Changing a nanobody against a bacterial isochorismatase family protein

The target was a bacterial isochorismatase family protein, with this sequence: LEELLKAHQIEQLVITGMMTHICIDYGTRAAKELGYQPILIGDATATRDLNHNGKTVKAEDVQTAFLATLGIFASVQNTAEFLAKF

The starting nanobody, numbered sequentially rather than by an antibody scheme, was: QVQLQESGGGLVAAGGSLRLSCAASGNSFEHLIVGWYRQAPGKERELVASINLYGRPDYADSVKGRFTISRDNAKNTVYLAMASLKPEDTAVYYCAAVDMPGGLALIRRGRPPVYWGQGTQVTVSS

Predicted structure:
Amino acid sequence: LEELLKAHQIEQLVITGMMTHICIDYGTRAAKELGYQPILIGDATATRDLNHNGKTVKAEDVQTAFLATLGIFASVQNTAEFLAKF
Amino acid sequence: QVQLQESGGGLVAAGGSLRLSCAASGNSFEHLIVGWYRQAPGKERELVASINLYGRPDYADSVKGRFTISRDNAKNTVYLAMASLKPEDTAVYYCAAVDMPGGLALIRRGRPPVYWGQGTQVTVSS
Repeated sequence: LEELLKAHQIEQLVITGMMTHICIDYGTRAAKELGYQPILIGDATATRDLNHNGKTVKAEDVQTAFLATLGIFASVQNTAEFLAKF
Repeated sequence: QVQLQESGGGLVAAGGSLRLSCAASGNSFEHLIVGWYRQAPGKERELVASINLYGRPDYADSVKGRFTISRDNAKNTVYLAMASLKPEDTAVYYCAAVDMPGGLALIRRGRPPVYWGQGTQVTVSS
């Protein structure tokens, strides 16, 4: 995959999808590790309630926490912010 | 490859209404994020409305409450309904789209990730 992305001169990846706490988290960090500049469209991601040892964290708090942390690895934007730059 | 065609522009009196259409062809419409932009003479192009993959709209402050963006996946078309038009809305209106297959867009060096329509003129007379 990396060799194919380099062969096509890819520098940035715009990322949307589900779920923020699993595939999006992993994919965003991996893209950064491989040297790309991830752009994460936060309003186009979603997650769910999580439970650990009988303690529930609501989906909105899970979403906020993961987007906050992913800002270390990616530019986190909403759709309007992304489009406004064109 | 995505091709976009705007229609519905024209001359309208202040306070009037128009509906612009942006018809998409070439790729699966449901993968597109679409924005309507406008550029008045001597001004920079500005985003006035957008609609994401899931149908969620967003609007510039200058058009909130007057403009409505919507999408019709069956017709591969995005609409901009413009009401209470003002002379200040006079501009060339462009639709533009970013293709997000699988939720991902790949940005090549030196290439903007956006497909543009040709533009449609909207003129609001006082």

All structures and binding outcomes here were computed from models of the complex, not measured.

1. The first mutant carried G103A, in the binder's CDR3 loop. The glycine had formed a backbone-to-backbone hydrogen bond with target T16, and its backbone also bonded to that threonine's side chain. Owing to G103A, the complex was predicted to weaken. Alanine kept the backbone pairing but lost the bond to the side chain, while binder M100 slipped off target T16 and binder A105 off target V14. Even a methyl group seemed to disturb the loop's fit, and the starting design remained the baseline.

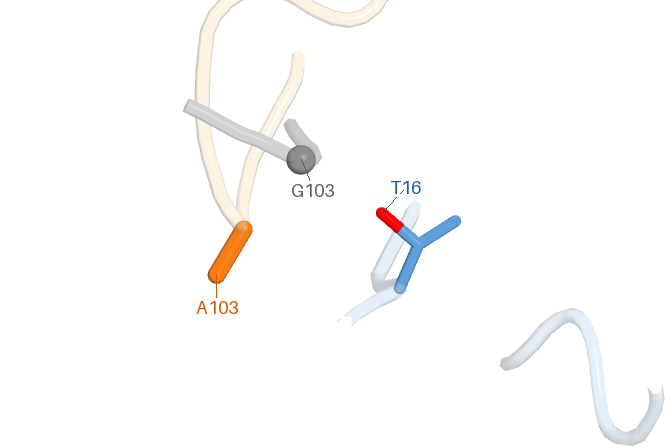
G103A beside target T16, with the old side chain in gray, the new one in orange and the target in blue. Dashes in these pictures mark polar contacts in a single prediction; some don't hold up in repeat predictions, and the text doesn't count them.

2. This mutant combined G103V with L106I, also in CDR3. G103 had been bonded to target T16, and L106 had rested against target L5, I10 and L13. Here was the deal: it bound worse in the prediction, and was dropped. Valine, like alanine, kept only the backbone pairing with T16, and isoleucine held on to L13 alone. Both new side chains branch close to the backbone, which may have crowded the loop, though their effects could not be separated.

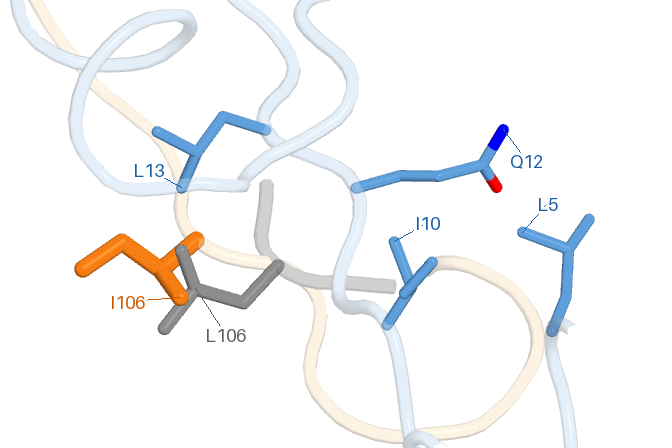
L106I with target L5, I10, Q12 and L13.

3. Next came A105V and R109K in CDR3. A105 had lain against target V14 and paired with its backbone, while R109 had a backbone bond to target Q9 and a salt bridge to target E11. Relative to the baseline, the pair left predicted affinity about level, so neither was kept. Valine preserved alanine's contacts, and lysine still touched Q9 and E11 but made no salt bridge. That suggested the bridge contributed little.

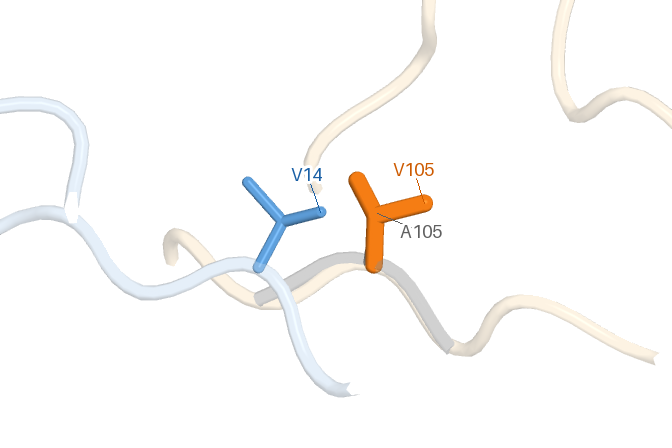
A105V beside target V14.

4. P101K replaced a CDR3 proline that had no steady contact with the target. The predicted affinity came out improved, and this mutant became the baseline. The lysine made no lasting contact either, but the loop beyond it rearranged: binder L104 reached target L13, and binder L106 traded target L5 and I10 for E11 and Y36. Proline restricts the backbone, so removing it may have let the loop settle more comfortably along the target's strand.

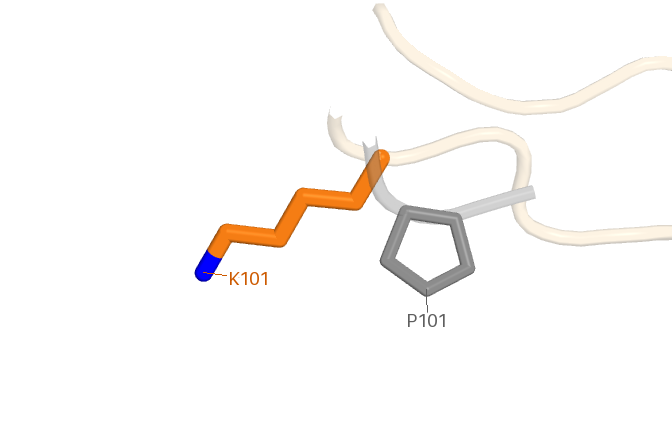
P101K, with no target residue close enough to be drawn.

5. D58G in CDR2 was paired with P112L in CDR3. The aspartate had sat against target A80, and the proline had only grazed target F86. Thanks to these changes, the modelled complex strengthened, and both were carried forward. Leucine nestled against target F82 and F86, a natural match for a hydrophobic side chain. Glycine gave up the A80 contact, while binder N52 gained hydrogen bonds to target T79 and the backbone of D43. Better coverage of the aromatic rings, removal of a charge beside a nonpolar residue, or both could explain the gain.

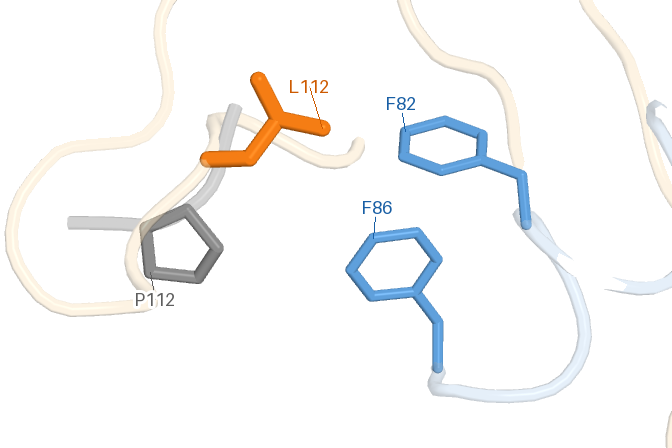
P112L with target F82 and F86.

6. This mutant added L53Q in CDR2 and V114M in CDR3. L53 had leaned on target T16, and V114 on target F86. The upshot was better predicted binding, and it took over as the baseline. Glutamine hydrogen-bonded to T16, offering the threonine a polar partner that leucine could not. Methionine stayed against F86, and binder I107 picked up target F82. Either change could have helped, since neither was tried alone.

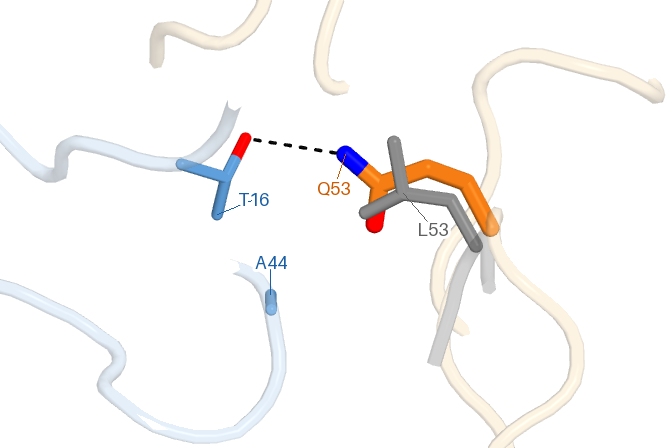
L53Q with target T16 and A44.

7. V34L in CDR1 came with R109G. V34 had just brushed target L83, and R109 by now had no steady partner on the target. Against the baseline, the pair kept predicted affinity about where it was, and was not adopted. Leucine also only brushed L83, and glycine made no stable contact. Both positions appeared too peripheral for side-chain size to matter much.

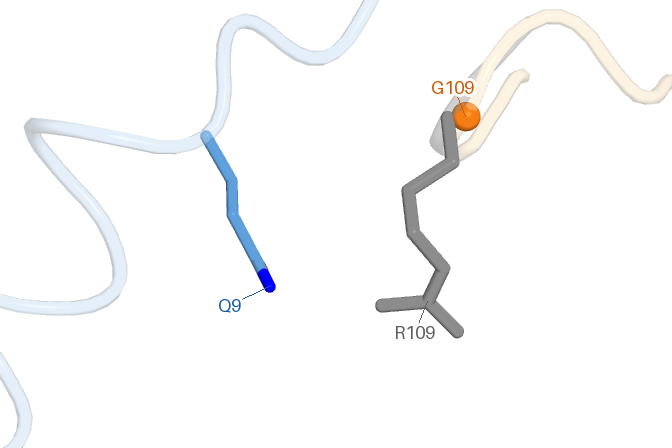
R109G near target Q9.

8. G55D in CDR2 and R111K in CDR3 changed residues that had no persistent contact with the target. Predicted affinity was essentially unaltered, and the baseline stood. Neither new side chain found a partner. The added negative charge and the swap of one positive residue for another probably faced mostly solvent.

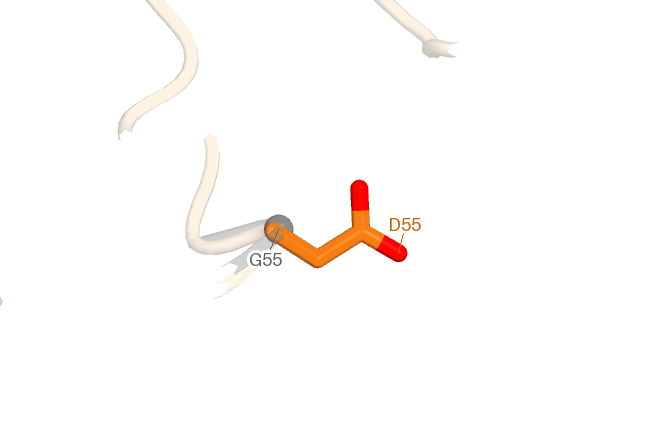
G55D, with no target residue within drawing range.

9. R109G and R111K were then combined, replacing CDR3 arginines that had not held on to the target. With these changes the modelled complex held together much as before, so they were set aside. G109 came into glancing contact with target I10, and K111 stayed unengaged. This part of the loop apparently did not depend on either arginine.

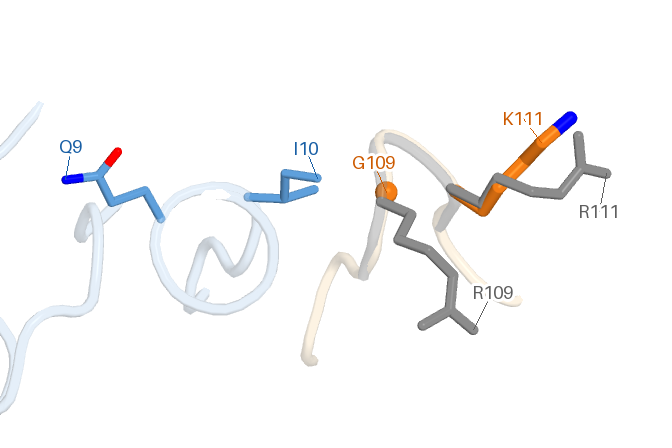
R109G and R111K with target Q9 and I10.

10. R109G was tried alone, again removing a side chain without a regular partner. This mutant was expected to bind about as well as the baseline, which stayed in place. The glycine only skimmed target Q9. The isolated change supported the idea that R109 was dispensable, despite its salt bridge in the starting design.

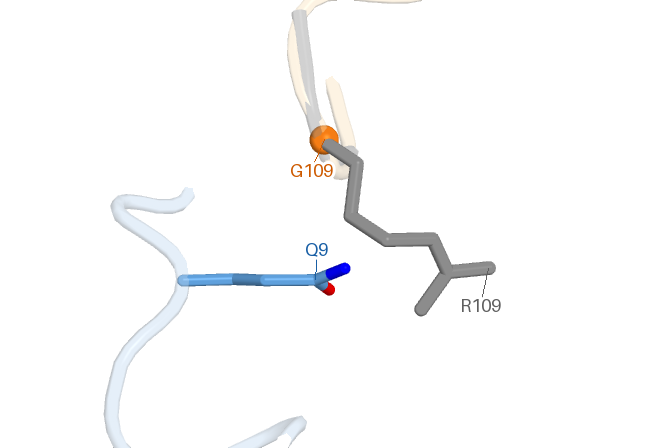
R109G on its own, near target Q9.

11. V34L was paired with R111K. The valine had been at the fringe of target L83, and the arginine had no consistent contact. Compared with the baseline, predicted affinity was about the same, and neither change was retained. Leucine remained at the fringe and lysine found no partner, so these conservative swaps seemingly gave the target nothing new to hold.

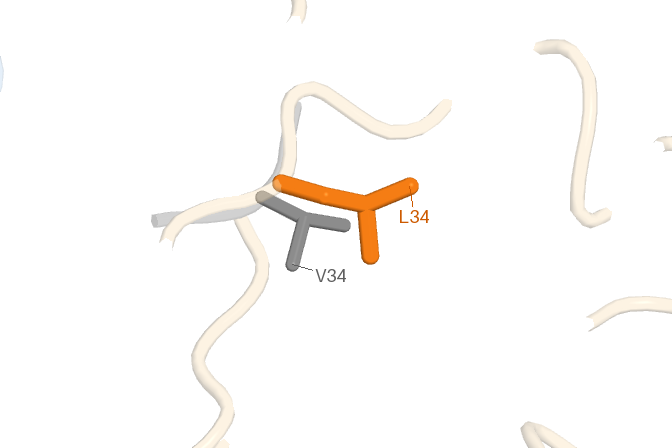
V34L, with no target residue near enough to show.

12. R56H in CDR2 came with M100R in CDR3. R56 had hydrogen-bonded to the backbone of target D43, and M100 had lain across target V14 and T16. Predicted affinity was severely compromised, and the mutant was discarded. The binder shifted on the target. Histidine hardly reached D43, and the new arginine bonded to T16 but left V14. Binder Q53 and G103 lost hydrogen bonds to T16, and binder N52 lost its bond to target T79. Putting a charge where methionine had covered a hydrophobic residue was a plausible cause, but the shorter side chain at 56 may have shared the blame.

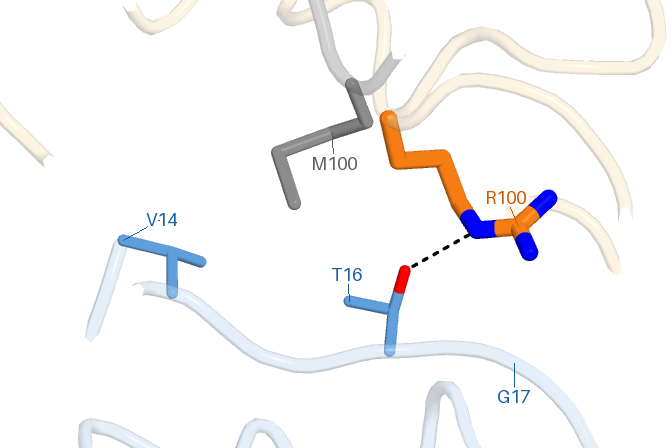
M100R with target V14, T16 and G17.

13. This mutant carried G103L and A105V. Both old residues had paired with the target's backbone, G103 at T16 and A105 at V14, with G103 also bonding to the T16 side chain and A105 resting on V14. The changes weakened the predicted complex and were not kept. The backbone pairings survived, but the other contacts did not. Since V105 had sat comfortably on V14 in mutant 3, leucine at 103 was the likelier cause.

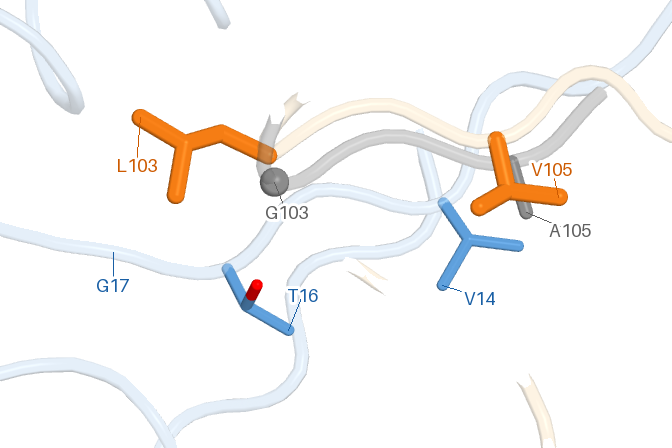
G103L and A105V with target V14, T16 and G17.

14. G55D was tested alone, at a glycine that had stood clear of the target. The prediction was for much the same binding, leaving the baseline unchanged. Aspartate made no steady contact, although neighbouring binder Y54 gained one with target G17. As in mutant 8, the position seemed to accept a charge without profiting from it.

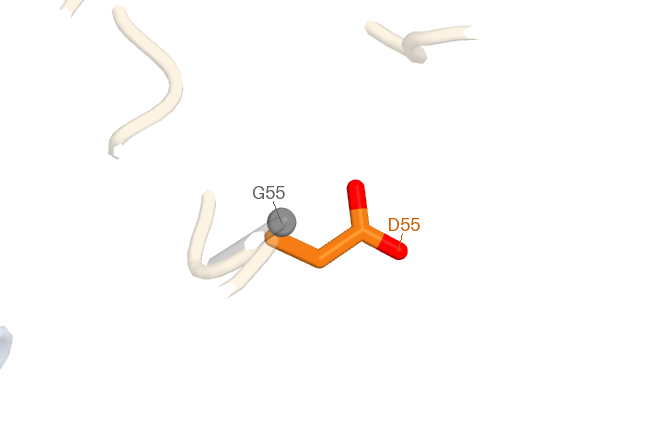
G55D on its own, with no target residue close enough to appear.

15. Y54V in CDR2 was combined with G103W. The tyrosine had pressed against target A44, and the glycine had been hydrogen-bonded to target T16. Relative to the baseline, the pair lowered predicted affinity and was dropped. Valine only grazed target D43 and A44. Tryptophan lost even the backbone pairing with T16, making only faint contact with target I15 through M18. Its bulk probably kept the loop from lying flush, though losing the tyrosine ring may also have hurt.

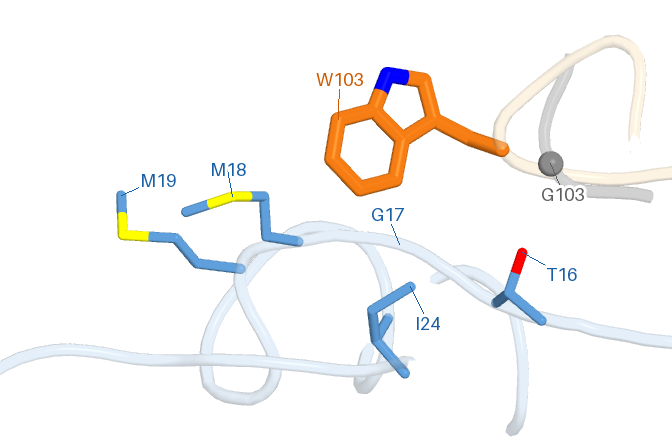
G103W with target T16, G17, M18, M19 and I24.

16. V34L was tried alone, where valine had lightly touched target L83. Predicted affinity was effectively unaltered, and the baseline stayed. Leucine got no better hold on L83. Binder N52 and Y54 gained contacts with target A44 and G17, respectively, but these apparently added little.

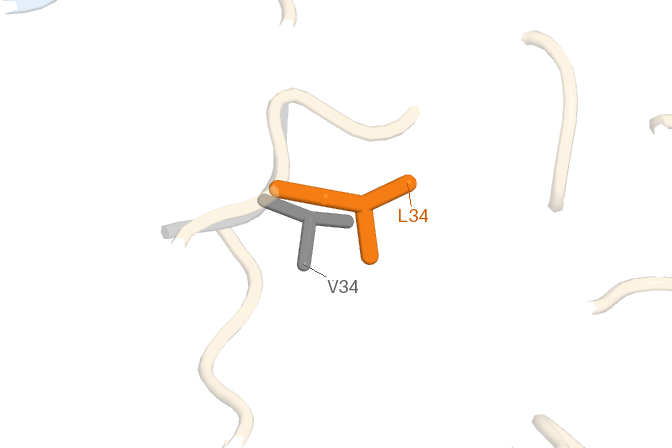
V34L on its own, with no target residue near enough to be drawn.

The best design overall was mutant 6, carrying L53Q, D58G, P101K, P112L and V114M. It was predicted to bind far better than the starting nanobody, and its interface was modelled with confidence. Its sequence was: QVQLQESGGGLVAAGGSLRLSCAASGNSFEHLIVGWYRQAPGKERELVASINQYGRPGYADSVKGRFTISRDNAKNTVYLAMASLKPEDTAVYYCAAVDMKGGLALIRRGRLPMYWGQGTQVTVSS

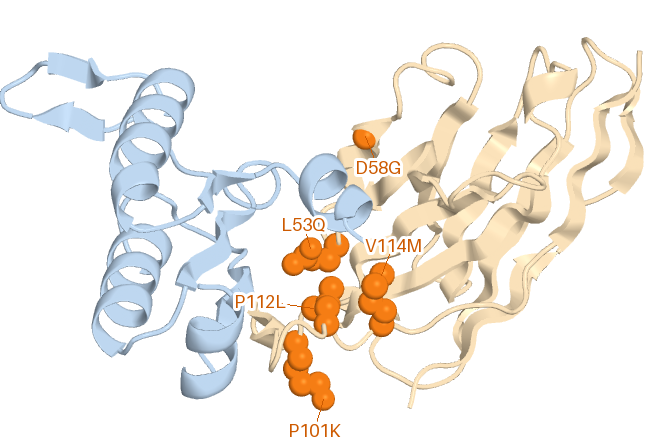
The whole final complex, with the target in pale blue, the binder in pale orange and the side chains that differ from the start as orange spheres.

So what did this target want? The predictions favored a CDR3 running alongside the target from Q12 to T16, secured by backbone hydrogen bonds from binder G103, A105 and I107. Glycine was the preferred residue at 103, while 105 appeared to accept alanine or valine. Hydrophobic M100, L104 and I107 covered target L13 to I15, with binder L106 against target Y36 and binder R108 forming a salt bridge to target E11.

The models also favored hydrophobic cover for the target's helix and the F86 just beyond it. Binder L112 and M114 supplied this around F82 and F86, and binder I33, Y37 and L47 around L83, while framework residues Y37 and R45 bonded to the target's backbone. In CDR2, the favored design used polar N52, Q53 and R56 to hydrogen-bond with target T79, T16 and D43, and aromatic Y54 against target A44. Lysine was preferred to proline at binder 101, probably for the loop's shape.

The predictions argued against adding a side chain at binder 103, where every replacement appeared in a poorer mutant, and most strongly against combining M100R with R56H. The changes tried at binder 34, 55, 109 and 111 offered little predicted gain or loss.